Designing a minibinder for a histidine phosphatase family protein

How does a small protein hold on to the edge of a beta sheet? This site on a histidine phosphatase family protein offers backbone groups that need hydrogen-bond partners, charged side chains of both signs, and a nonpolar patch on a neighbouring helix. A binder has to accommodate them all at once.

The target sequence: MLRHCGAVARTSAQDGEADRPLTAAGRVQAGLLADILAAYGPAAVLSSPSLRCMETVDPYCRRAGVAVEVVPALSEEGHAEQPGAAAELIKVLVADGTPVIVCTHRPVLPGLLAAVGRDAQPGRDHGELLLPGEFVALHVADGRVAAADRHAPYPTGG

The starting minibinder: MLEWRKHNGYYYLYYIDKKGERLAAIMRVLPNGDINTDFTSYANRSGKLAAAAIKAAEEMKKKLRQ

Structure prediction before any mutation:
């Protein structure tokens, strides 16, 4: 599960919420994420239709030669309209066991983690939920999550 | 080089070079036997470091499950 990289503030001059792009720092994070995600092997990519999610996974998709599958239930709007839809999707993906990258937004994440028995964990230094560009790799065995790897986001400039 | 150290029931992965050592990951075995690992921002600073840390974590998971 991946939260999109750093994006322009919600109240920026953009015409709509879905049109908020990554910042320059967010694009650096997205490029590094492509290499890190590749260390887990090949995976399909499911993403919110928002520009910031699409831009977050684009470097990985280009490297791996895969197309992104757009899933409206992973958007903030789709989640607000039907809060359980993304959680049901994640349960199906875990039962299937096929490697998948899921890119989404902060308000969608708690339901996804709860659906796989990984309620929000106490934060280390960056809170209880994923930061922009942070992800959790869930290791599935026999239709259940047996291990979780949390990856702190790369700080820009480093 | 990567080196594991155990402290207070947790496993710590350090990246060690001539300038010193940096924490790459913290691994915990949950009461039910499941394994949670936190990779630091240092480990995620390059694909090469992250891949090495991920591989070391997979090897340690295998050891802990024996």
């Amino acid at each position: 599960m991946l939260r999109h990289c750093g994006a322009v503030a919600r109240t920026s001059a953009q015409d709509g919420e879905a049109d908020r792009p990554l910042t320059a720092a967010g694009r650096v994070q997205a490029g590094l994420l492509a290499d890190i995600l590749a260390a887990y092997g090949p995976a399909a990519v499911l993403s919110s239709p928002s520009l910031r999610c699409m831009e977050t996974v684009d470097p990985y998709c280009r490297r791996a030669g895969v197309a992104v599958e757009v899933v409206p239930a992973l958007s903030e709007e789709g989640h607000a309209e039907q809060p359980g839809a993304a959680a049901e999707l994640i349960k199906v993906l875990v039962a299937d066991g096929t490697p998948v990258i899921v890119c989404t937004h902060r308000p969608v994440l708690p339901g996804l983690l709860a659906a796989v028995g990984r309620d929000a964990q106490p934060g280390r230094d960056h809170g209880e939920l994923l930061l922009p560009g942070e992800f959790v790799a869930l290791h599935v065995a026999d239709g259940r999550v047996a291990a979780a790897d949390r990856h702190a986001p790369y700080p820009t400039g480093g | 080089m990567l080196e594991w150290r155990k402290h207070n029931g947790y496993y710590y992965l350090y990246y060690i070079d001539k300038k010193g050592e940096r924490l790459a990951a913290i691994m915990r075995v949950l009461p039910n036997g499941d394994i949670n690992t936190d990779f630091t921002s240092y480990a995620n600073r390059s694909g090469k470091l992250a891949a090495a840390a991920i591989k070391a974590a997979e090897e340690m998971k295998k050891k802990l499950r024996q």

All structures and outcomes here come from computation, and none has been measured. In the starting model, the binder's fourth strand pairs with target residues A146 to A152, and two binder helices add side-chain contacts. Each mutant is made from, and compared with, the current lead, initially this starting design.

1. What happens when the binder's second helix takes two glutamates, I54E/R65E? The mutant is predicted to be strongly deleterious. In the current lead, I54 rests against target Y40 and H151, and R65 hydrogen-bonds to the target's A146 backbone. The mutant has no reliable placement. Burying a charge at position 54 is a plausible cause, though either replacement could contribute.

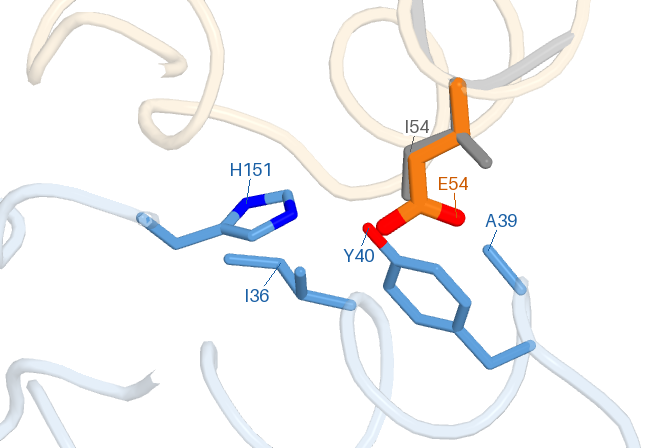
I54E, laid onto the earlier design's pose, with the old side chain gray, the new one orange, and target I36, A39, Y40 and H151 blue. The close-ups each come from a single predicted structure, whose polar contacts are dashed; a bond that most other predictions lack is treated as absent in the text.

2. How does the pairing strand respond to N36D/D38Y? This pair is predicted to be beneficial. Binder N36 hydrogen-bonds to target R118; aspartate makes that a salt bridge, touches target P122 and hydrogen-bonds to the A148 backbone. Binder D38 only grazes target R150, whereas tyrosine lies against G123, R150 and A152. Charge pairing and a broad ring probably outweigh the loss of binder R65's hydrogen bond. This mutant becomes the current lead.

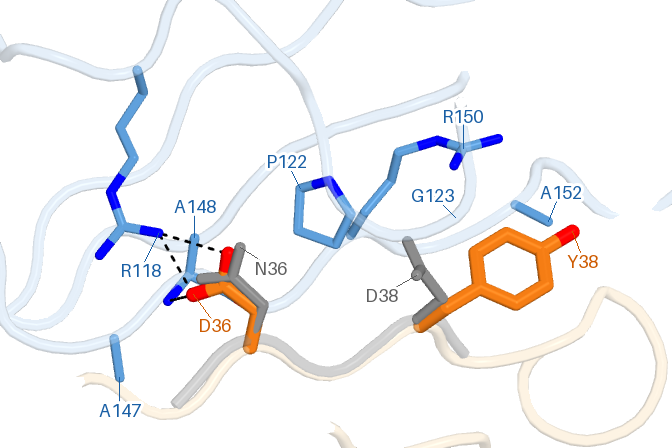
N36D/D38Y with target R118, P122, G123, A148, R150 and A152.

3. And if we make Y38L/A50M? The prediction is deleterious. Leucine keeps target R150 but gives up G123 and A152, suggesting that it covers this surface less well than a ring. Methionine retains target I36 and reaches H151, while binder N44 loses its H151 contacts. New contacts from binder D36 to target R124 and binder T37 to target D149 apparently do not compensate.

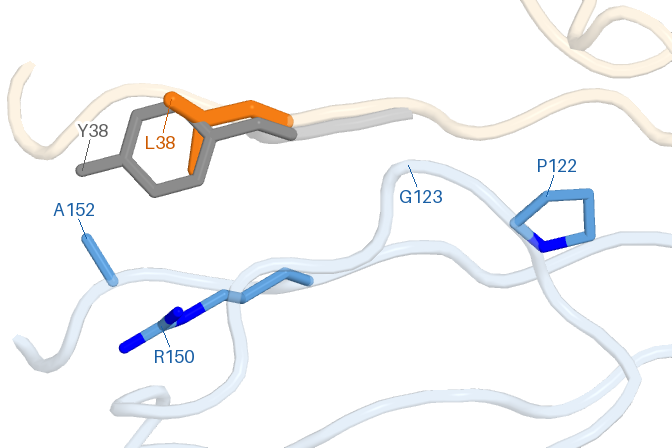
Y38L with target P122, G123, R150 and A152.

4. What do two tyrosines, F39Y/N44Y, bring? They are predicted to be strongly deleterious. Binder F39 sits against target D149 and H151, its backbone paired with R150 and A152. Binder N44 touches target I36 and hydrogen-bonds to H151 and the A152 backbone. No dependable complex emerges for the mutant, perhaps because two enlarged side chains crowd the same histidine.

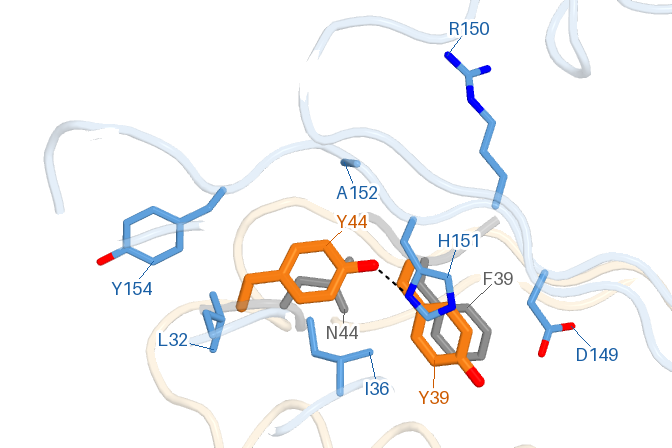
F39Y/N44Y with target I36, D149, R150, H151 and A152.

5. What follows from changing neighbours, as in Y38F/F39R? The computed effect is strongly deleterious. Position 38 loses only a hydroxyl from the ring that meets target G123, R150 and A152, while position 39 trades its ring beside target H151 for a flexible cation. The latter seems the likelier cause, but the mutant's binding geometry is uncertain.

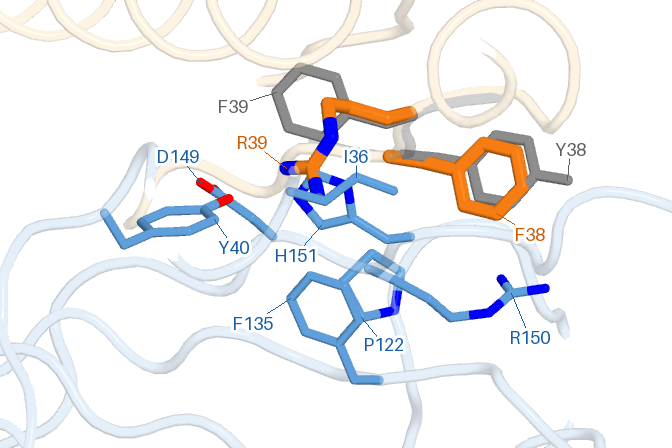
Y38F/F39R laid onto the earlier pose, with target P122, D149, R150 and H151.

6. How do the smaller side chains of F39S/I54V fare? This mutant is predicted to be strongly deleterious. Binder F39 and I54 both lean on target H151, with I54 also meeting target Y40. Shrinking both may hollow out that cluster, although there is no trustworthy pose to confirm it.

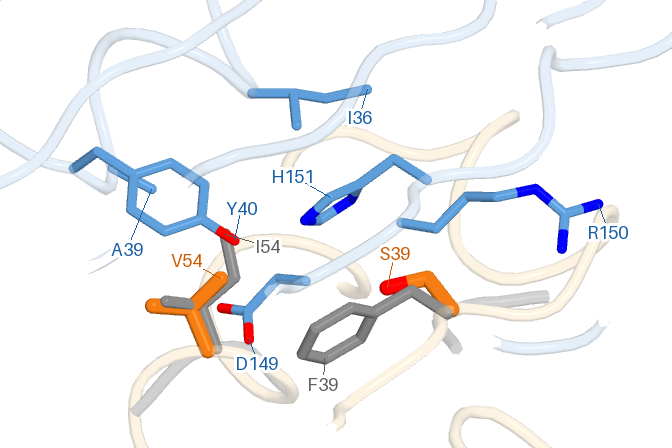
F39S/I54V laid onto the earlier pose, with target I36, Y40, D149 and H151.

7. What about one replacement in each helix, R45K/K61Y? Together they are predicted to be strongly deleterious. Lysine at 45 preserves the contact with target Y154. Binder K61, however, hydrogen-bonds to target H139 and forms a salt bridge with D149, and tyrosine exchanges both for contact with target A147. Binder D36 also loses its bond to the target backbone. These missing polar links probably explain the decline.

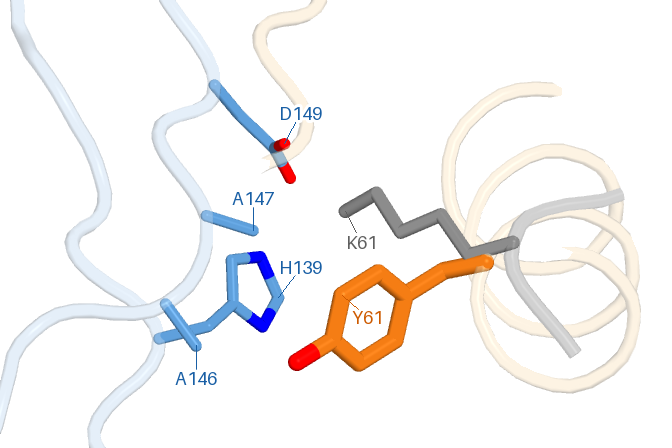
K61Y with target H139, A146, A147 and D149.

8. Where does N32Q/F39L take us? Its predicted effect is strongly deleterious. Binder N32, in a loop, merely brushes target R144, so suspicion falls on position 39. Leucine is nonpolar but may not reproduce a flat ring's fit against target D149 and H151. The mutant cannot be placed with confidence.

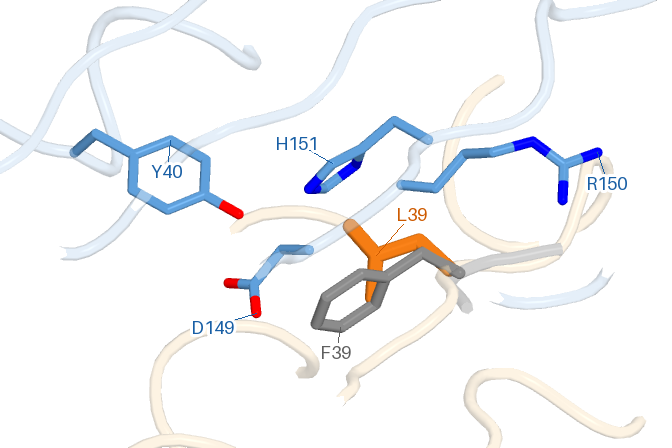
F39L laid onto the earlier pose, with target Y40, D149, R150 and H151.

9. What would you expect of D34E/K61L? It is predicted to be strongly deleterious. In the current lead, D34 forms salt bridges with target R118 and R144 and touches A146. Glutamate moves that charge outward, while leucine cannot supply binder K61's bonds to target H139 and D149. Disturbing both charged sites may be why no convincing complex appears.

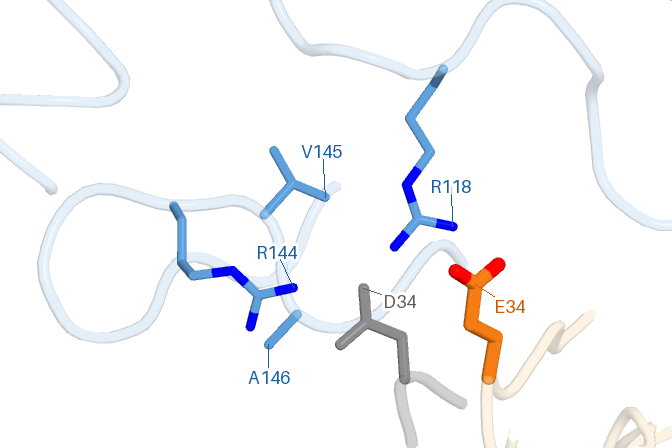
D34E laid onto the earlier pose, with target R118, R144, V145 and A146.

10. Suppose we exchange rings for other rings, with Y38W/F39Y? The result is predicted to be strongly deleterious. Without a reliable pose, we can only infer that tryptophan is too bulky near target G123 and R150, or that the added hydroxyl fits poorly near target D149 and H151. Both mutants carrying F39Y fare badly, but neither isolates it.

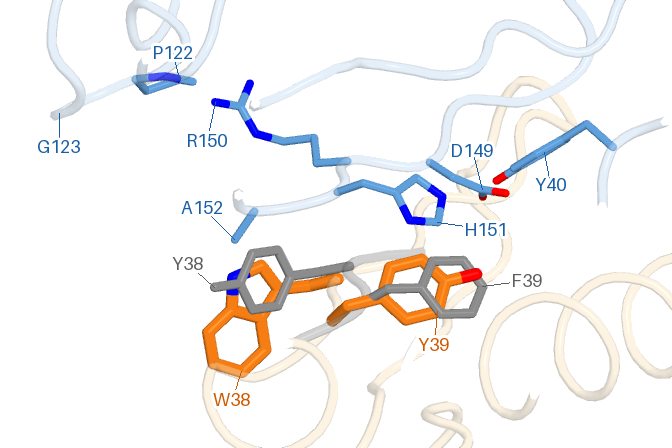
Y38W/F39Y with target P122, G123, D149, R150 and H151.

11. What does D36R/S41Q do? The prediction is strongly deleterious. Binder S41 only skims target A152 through P155, but binder D36 pairs with target R118. Arginine would put two positive charges together there, a likely source of repulsion, though the mutant's own contacts remain unresolved.

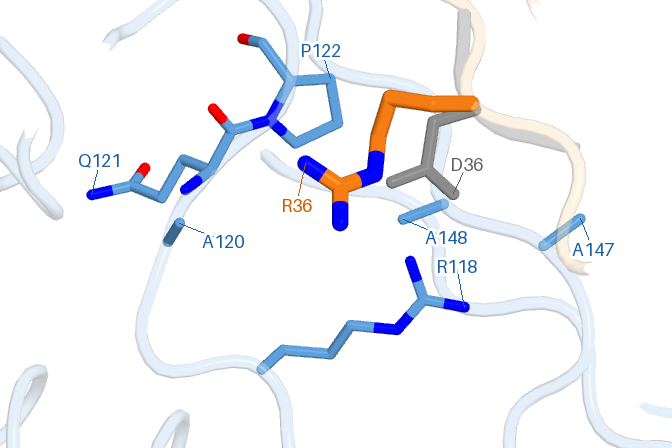
D36R laid onto the earlier pose, with target R118, P122 and A148.

12. What comes of H7K/I26E, on the binder's first and third strands? The pair is predicted to be beneficial. Neither original residue has a lasting target contact, nor does K7. Binder E26 just reaches target R124, and binder R65 regains its bond to the target's A146 backbone. Charge attraction may help, but these contacts do not clearly explain the gain. Both replacements join the current lead.

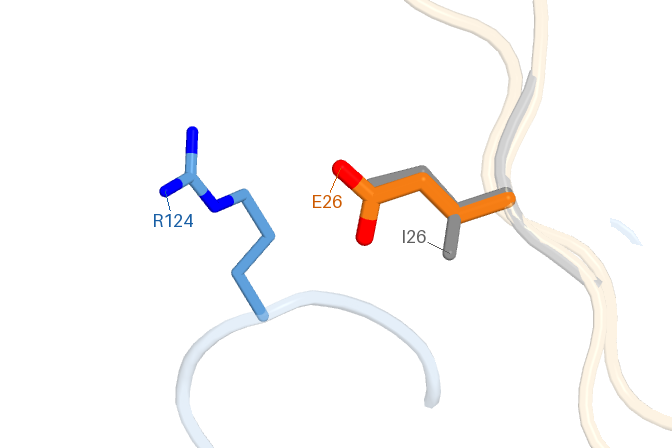
I26E with target R124.

13. How about N8D/N44S, in a loop and the first helix? This mutant is predicted to be beneficial. Position 8 makes no steady contact either way. Serine keeps N44's hydrogen bond to the target's A152 backbone but releases target I36 and H151. Meanwhile, binder T37 gains contact with target D149, and binder Y38 with target H126. A smaller residue may let the strand settle, although D8 could also contribute. This becomes the current lead.

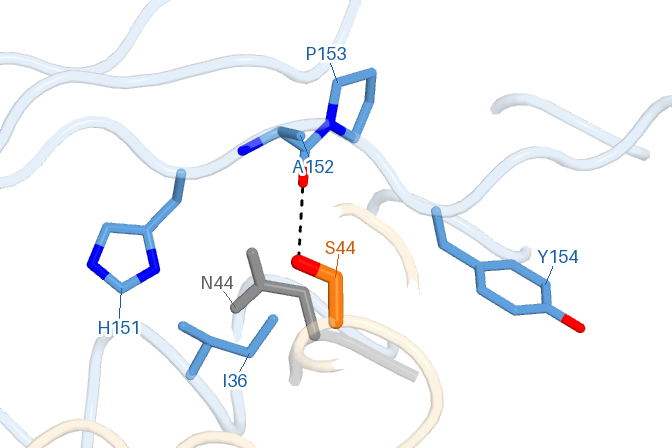
N44S with target I36, H151, A152, P153 and Y154.

14. What if two arginines are exchanged, in R28D/R45M? The change is predicted to be deleterious. Position 28, on the third strand, has no stable target contact before or after. Binder R45 lies against target Y154, and methionine does not. Losing a cation beside an aromatic ring may matter, as may the more negative overall charge.

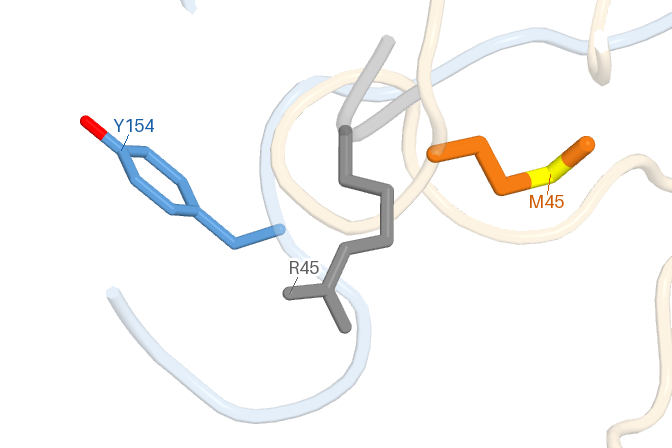
R45M with target Y154.

15. How does the second helix take A50V/R65K? The predicted outcome is deleterious. Valine touches target I36 just as alanine does, while lysine drops arginine's hydrogen bond to the target's A146 backbone. Lysine's shorter reach is a reasonable explanation, though valine's bulk is not ruled out.

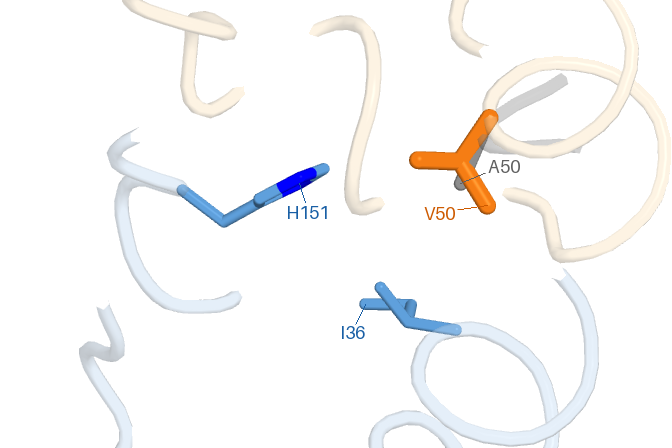
A50V with target I36 and H151.

16. Back on the pairing strand, what results from I35V/T37Q? It is predicted to be strongly deleterious. Glutamine keeps T37's backbone pairing with target A148 and R150 and adds a hydrogen bond to D149. Valine, however, loses I35's backbone bonds to target A146 and A148, and binder Y38 leaves target G123 and H126. The strand appears to loosen, which one new bond seemingly cannot offset.

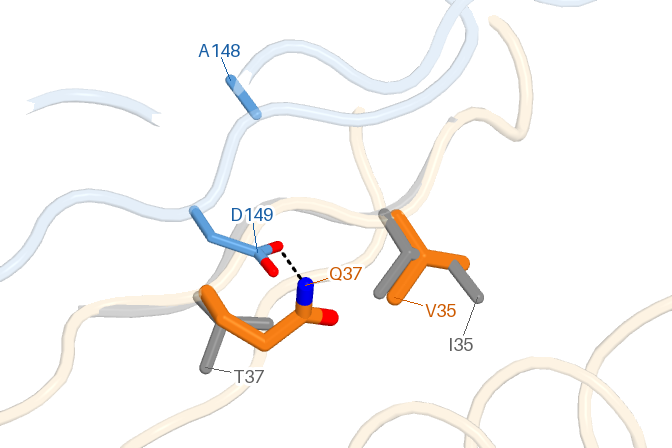
I35V/T37Q with target A148 and D149.

The best design overall is mutant 13, which carries H7K/N8D/I26E/N36D/D38Y/N44S. Together these replacements are predicted to be strongly beneficial relative to the start, and the interface is modelled with confidence.

Its sequence: MLEWRKKDGYYYLYYIDKKGERLAAEMRVLPNGDIDTYFTSYASRSGKLAAAAIKAAEEMKKKLRQ

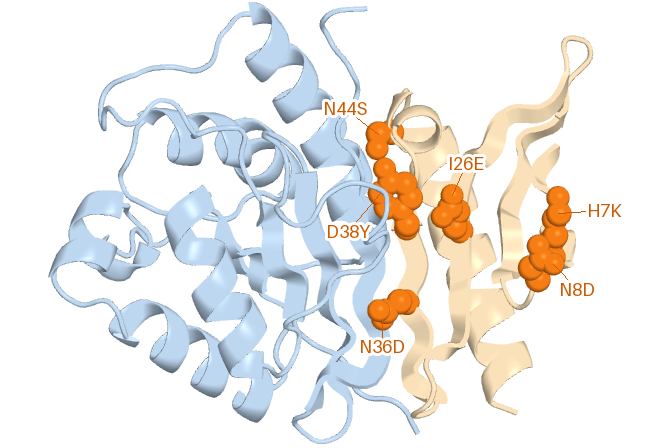
The whole final complex, with the target pale blue, the binder pale orange, and side chains that differ from the start as orange spheres.

So what does this target want? The predictions favor a binder strand whose backbone pairs with the target's edge at binder positions 35, 37 and 39. Along it, they favor aspartates at 34 and 36 facing target R144 and R118, tyrosine at 38 across target G123 and R150, and phenylalanine at 39 against target H151. On the binder's helices, they favor nonpolar I54, small residues at 44 and 50, K61 beside target D149, and arginines at 45 and 65 reaching target Y154 and the A146 backbone.

Because replacements always come in pairs here, these individual preferences are inferences. With that caution, the predictions argue against replacing binder F39, putting charge at 54, reversing the charge at 36, removing it at 61, or gaining a side-chain bond at the expense of backbone pairing.